The target is cytochrome c6 from Pyropia yezoensis.

Target sequence: ADLDNGEKVFSANCAACHAGGNNAIMPDKTLKKDVLEANSMNTIDAITYQVQNGKNAMPAFGGRLVDEDIEDAANYVLSQSEKGW

Starting minibinder: RRFTVRELKRYLRREAAKAPEEADEQAEQILESLPGFDPAEVLRRFLKIALEQNLKEKDPLAFYVSIRIMLDLAEQVPDDVVINV

Modelled complex:
Amino acid sequence: ADLDNGEKVFSANCAACHAGGNNAIMPDKTLKKDVLEANSMNTIDAITYQVQNGKNAMPAFGGRLVDEDIEDAANYVLSQSEKGW
Amino acid sequence: RRFTVRELKRYLRREAAKAPEEADEQAEQILESLPGFDPAEVLRRFLKIALEQNLKEKDPLAFYVSIRIMLDLAEQVPDDVVINV
Repeated sequence: ADLDNGEKVFSANCAACHAGGNNAIMPDKTLKKDVLEANSMNTIDAITYQVQNGKNAMPAFGGRLVDEDIEDAANYVLSQSEKGW
Repeated sequence: RRFTVRELKRYLRREAAKAPEEADEQAEQILESLPGFDPAEVLRRFLKIALEQNLKEKDPLAFYVSIRIMLDLAEQVPDDVVINV
């Protein structure tokens, strides 16, 4: 996975809601490590599925971002969660 | 910090006039997914994240996406409401 591309994709598409690992819409559903683990979102597959399909107020990005970009962003999210945003 | 919605609308309108077209497009997609949320509470969270994460300097596209979302939400909130971040 290309973490530099993942960061670019995250900044351009996700940071309005998720900057710093936060969640502007559902404040308890952050991207922090313990929260991702508690929600079973601590894998590349789970994150890419949600980015592709959306959930609740999170829009779907399937068809707007290529799969490689979605995977790189997912890897960026996991990397940041492990380091502590 | 405390802001009346009236004060926020004036600031948000000024900033939104500078927004690139891509920011407007992303904001519209997010706003389509938001029905059902309390607009004053969501407005407060977007404002808090933008200020705490220094979005204007660090992620300008995300900043303008946030500005457009906040403006739409603020127009749904009475002018005299105070937002405390």

None of these binders has been made or tested; all structures and binding effects are computed predictions.

The first mutant carries R45H. In helix 3 of the binder, R45 lies against target A24 and P27 and hydrogen-bonds to the backbone of I25. The predicted effect on binding is an impairment. Histidine keeps the packing but loses the hydrogen bond, probably because it lacks arginine's reach. The starting design remains the template, the sequence on which further mutations are made.

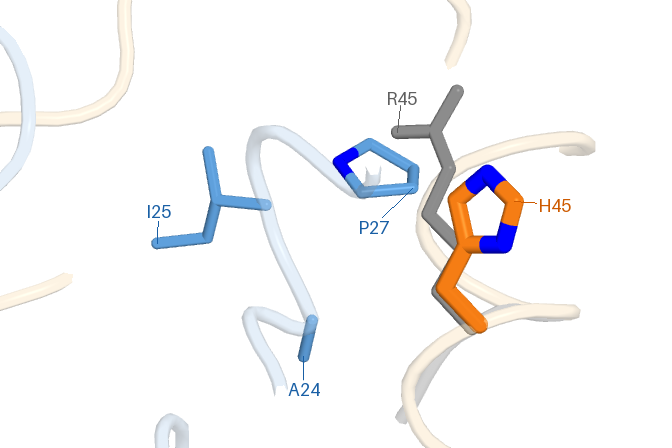
R45H is shown with target A24, I25 and P27, with the old side chain gray, the new one orange and target residues blue. Here and below, any dashes link polar atoms that lie close in one sampled model; the text follows the consensus of the predictions, so the two can differ.

Q53S, also in helix 3, replaces a glutamine that rests on target A19. With it introduced, the computed affinity falls. Serine only grazes target A19 and G20, which suggests that a longer side chain is needed to cover this loop.

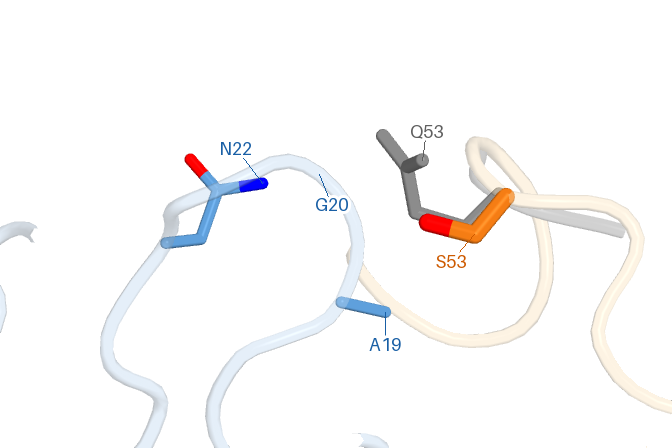
Q53S is shown with target A19, G20 and N22.

F37D, A62L and S66M come together. Binder loop residue F37 contacts target I25 and A57, while in helix 4, A62 sits against target A15 and A16 and S66 just reaches A16. The modelled interface is far less stable, and no reliable binding arrangement emerges. Charge beside a nonpolar patch or crowding under helix 4 could be responsible, but the effects cannot be separated.

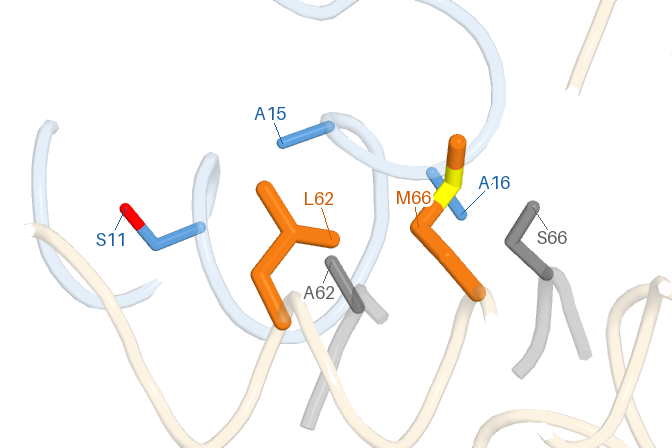
A62L and S66M are shown with target S11, A15 and A16.

The next mutant combines Q29E, F37R and A62I. Q29, in helix 2, packs against and hydrogen-bonds to target R64; F37 covers target I25 and A57, and A62 meets target A15 and A16. The set is predicted to be highly detrimental to binding. Again the binder cannot be placed with confidence. Both triple mutants put a charge at 37 and bulk at 62, making these changes suspect without isolating either.

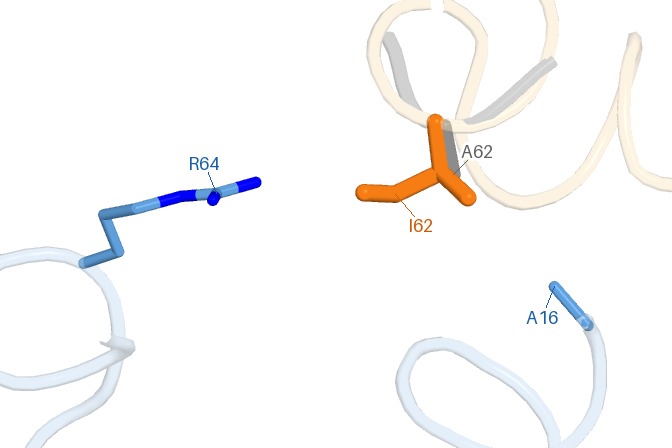
A62I is shown with target A16 and R64, with the old binder laid onto the new pose.

Q29F exchanges the glutamine at target R64 for an aromatic ring. The prediction is improved binding, and this mutant becomes the template. F29 gives up the hydrogen bond but lies against target P59, F61 and R64, probably burying more nonpolar surface. Nearby, binder Q26 gains hydrogen bonds to target N13 and R64, and binder S33 gains contact with target P59.

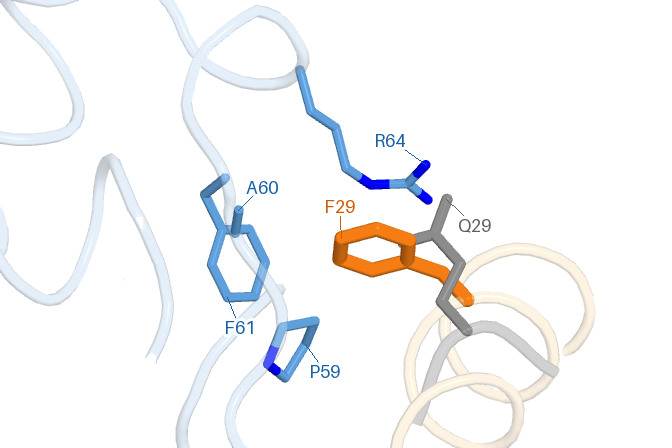
Q29F is shown with target P59, A60, F61 and R64.

F29D puts a carboxylate in place of the ring that touches target P59, F61 and R64. The predicted affinity drops. D29 forms a salt bridge with target R64, but the ring's packing disappears, as do the contacts that binder Q26 and S33 had gained. A surface charge pair, which competes with water, apparently cannot repay that loss.

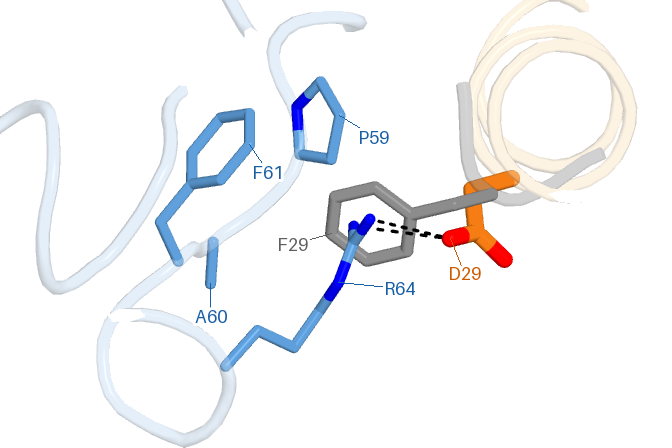
F29D is shown with target P59, A60, F61 and R64.

F29H offers the same target patch a smaller, polar ring. The modelled interface is less stable, so F29 stays. Histidine contacts target P59 and R64 and hydrogen-bonds to R64 and the A60 backbone, but binder Q26 and R45 lose hydrogen bonds. Like glutamine and aspartate, it misses target F61, suggesting that nonpolar coverage matters more here than polar bonding.

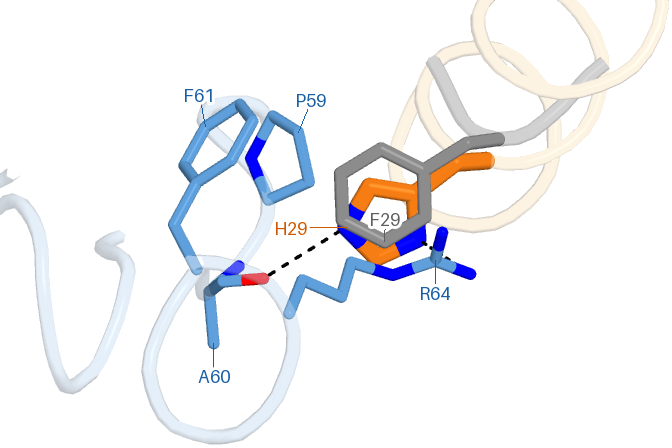
F29H is shown with target P59, A60, F61 and R64.

K56A, D59N and S66A are introduced together. In the loop before helix 4, K56 has no lasting target contact and D59 touches and hydrogen-bonds to target S11; S66 grazes target A16. The combination is predicted to benefit binding and becomes the template. N59 bonds to the backbone of target S11, binder A56 and A66 add no contacts, and binder Q26 loses its bonds to target N13 and R64. These contacts do not explain the gain, and no single mutation can be credited.

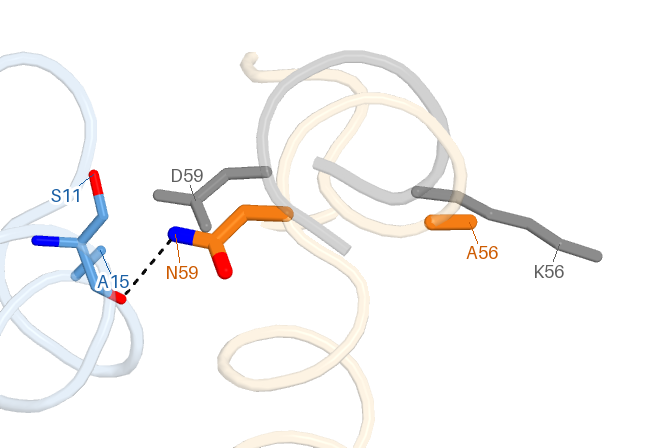
D59N and K56A are shown with target S11 and A15.

F37M replaces the loop phenylalanine lying on target I25 and A57. For predicted binding it is probably a wash, and the template keeps F37. Methionine retains only the I25 contact, so a flexible nonpolar side chain seems to serve about as well as the ring.

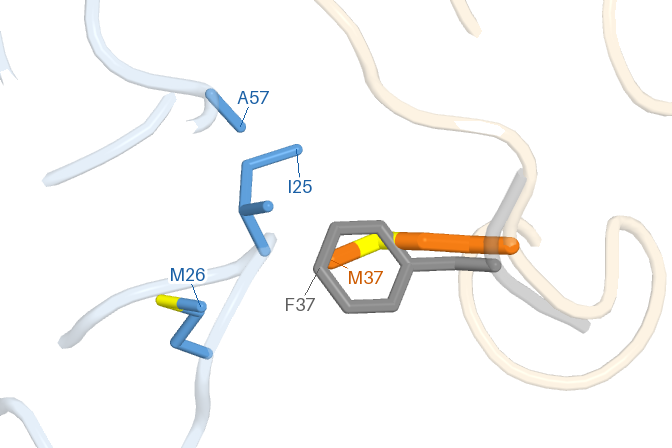
F37M is shown with target I25, M26 and A57.

V42T alters a helix 3 valine that only brushes target A24 and I25. The computed affinity rises slightly, and T42 joins the template. Threonine skims target A24, while binder P35 takes over from F37 against target I25. A small adjustment of that binder loop may underlie the gain, since the new hydroxyl shows no bond to the target.

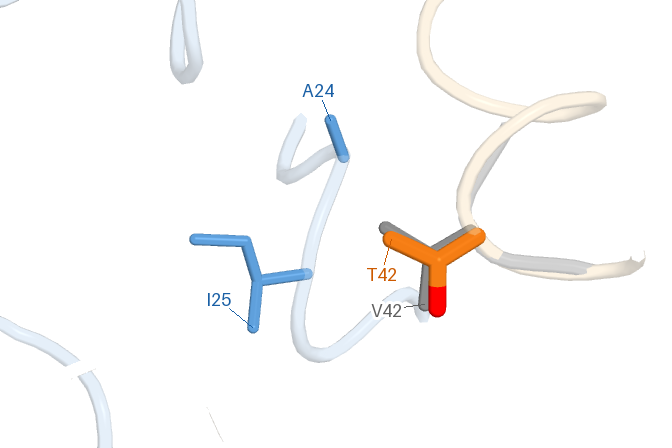
V42T is shown with target A24 and I25.

R45S, Q53Y and A66I follow. R45 hydrogen-bonds to the backbone of target A24 and I25 and lies along A24 and P27; Q53 rests on target A19, and A66 scarcely meets target A16. The interface is predicted to be far less stable. S45 keeps only its contacts with target A24. Y53 covers target A19 and G20 and bonds to N22, and I66 presses on target A16. Losing arginine's reach is a plausible cause, as with R45H, though bulk at 66 may also shift the binder.

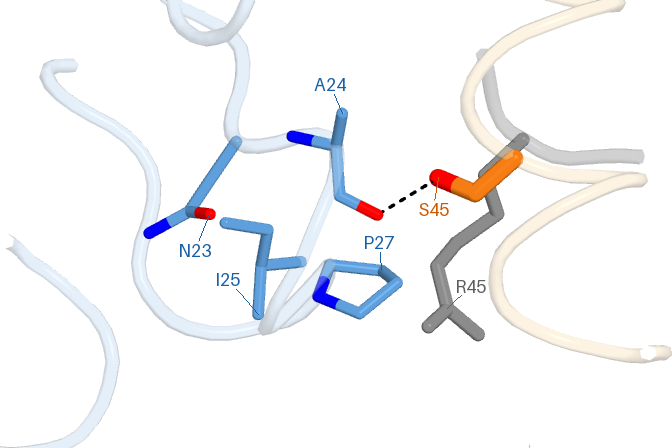
R45S is shown with target N23, A24, I25 and P27.

Another mutant combines A17E, S33G and N59D. Binder A17, in helix 1, makes no consistent target contact; S33, in helix 2, touches target A57 and P59; and N59 bonds to the backbone of target S11. Relative to the template, the set is expected to be detrimental to binding. E17 remains out of contact and D59 still bonds to target S11, but G33 hardly reaches target A57. Glycine's lost packing and tendency to loosen helices may be to blame, although the added negative charges could contribute.

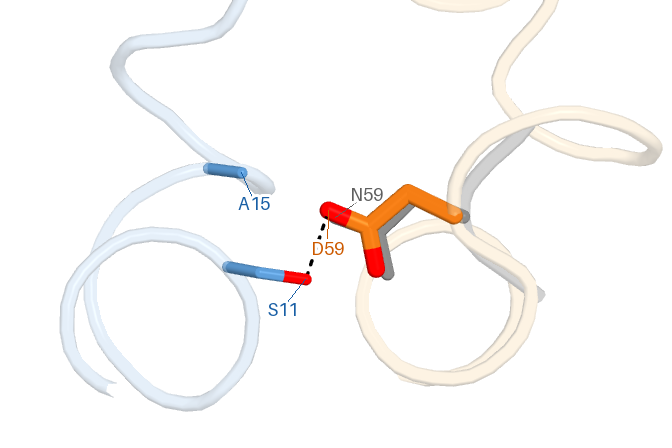
N59D is shown with target S11 and A15.

Q26W replaces a helix 2 glutamine that hydrogen-bonds to the backbone of target A12. The predicted result is a large impairment of binding. Yet tryptophan keeps that bond, adds one to target N13 and packs against N13 and F61, while contacts shift around binder S33, P35 and F37. The contacts do not account for so large a loss; perhaps the bulky ring disturbs the seating of helix 2.

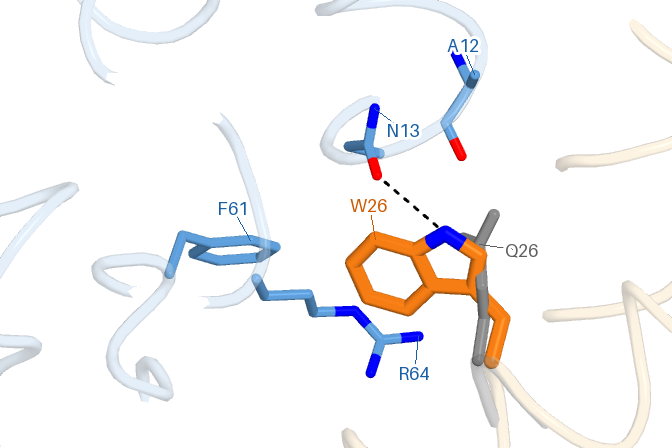
Q26W is shown with target A12, N13, F61 and R64.

Q53Y now appears alone, replacing the glutamine on target A19. The computed affinity holds about steady, and the template keeps Q53. Tyrosine adds contact with target G20 and a hydrogen bond to N22, gains that may be offset by rearrangements elsewhere. This points to R45S, A66I or their combined effects as the source of the earlier triple mutant's loss.

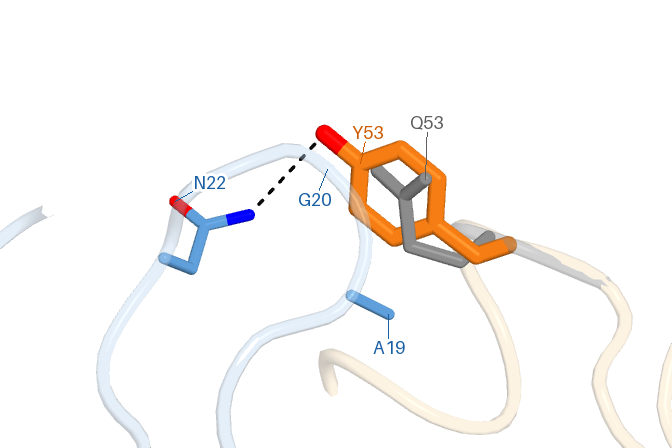
Q53Y is shown with target A19, G20 and N22.

F37M, E52R and V82E alter a loop, helix 3 and strand 2, at positions with no persistent target contact in the current template. The modelled interface becomes less stable. M37 touches target I25 in place of binder P35, while R52 and E82 remain off the interface. Since F37M was neutral on an earlier template, the charge changes may be acting indirectly, but the contacts give no clear explanation.

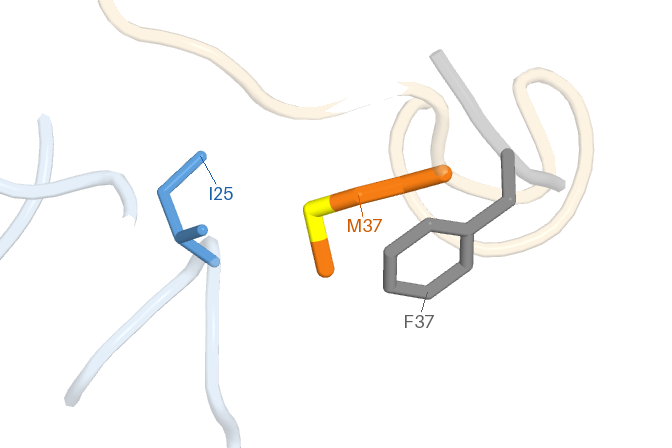
F37M is shown with target I25.

S33Y, I49H and Q53V are made together. S33 touches target A57 and P59; in helix 3, I49 lies on target N22 and A24, and Q53 on target A19. The combination is predicted to be strongly detrimental to binding. Y33 spreads over target A57, M58 and P59 and bonds to the A60 backbone. H49 leaves target N22, contacts A19 and A24 and bonds to the A16 backbone, while V53 keeps target A19. The new bonds may not repay the cost of burying polar groups and fitting a large ring, but no one cause is isolated.

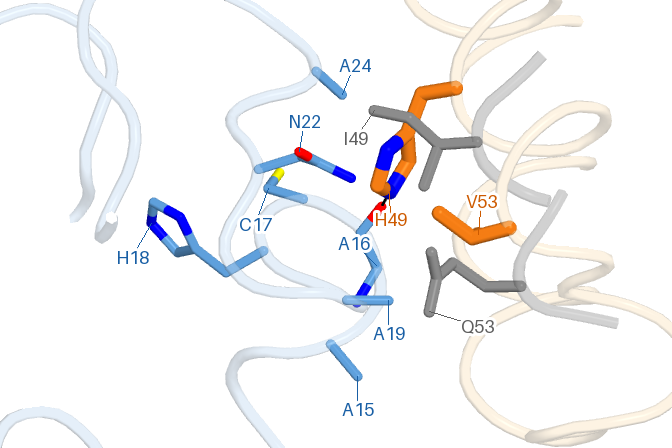
I49H and Q53V are shown with target residues including A16, A19, N22 and A24.

The best design overall carries Q29F, V42T, K56A, D59N and S66A. It is predicted to bind far better than the starting design, and its interface is modelled with confidence.

Final minibinder: RRFTVRELKRYLRREAAKAPEEADEQAEFILESLPGFDPAETLRRFLKIALEQNLAEKNPLAFYVAIRIMLDLAEQVPDDVVINV

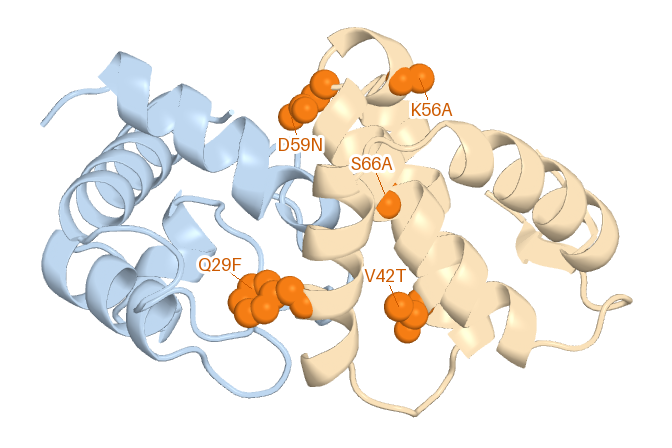
The final complex is shown with the target pale blue, the binder pale orange and side chains that differ from the start as orange spheres.

The predictions favor a binder with a nonpolar aromatic ring at position 29, against target P59, F61 and R64, and a long hydrogen-bond donor, arginine, at 45, reaching the backbone of target A24 and I25. Binder L34, P35, F46 and I49 supply nonpolar cover around those same two target residues. Position 53 does better with glutamine or tyrosine than with serine over target A19, position 37 accepts phenylalanine or methionine, and threonine is slightly preferred at 42. Binder Q26, N59, L61, A62 and V65 line the target stretch from S11 to A16.

The predictions disfavor polar residues at 29, a shorter side chain at 45 and tryptophan at 26. On the weaker evidence of combined mutations, they favor keeping binder S33, I49 and the A56, N59 and A66 set, and avoiding charge at 37 or bulk at 62 and 66. Extra contacts alone do not ensure better predicted binding to this target.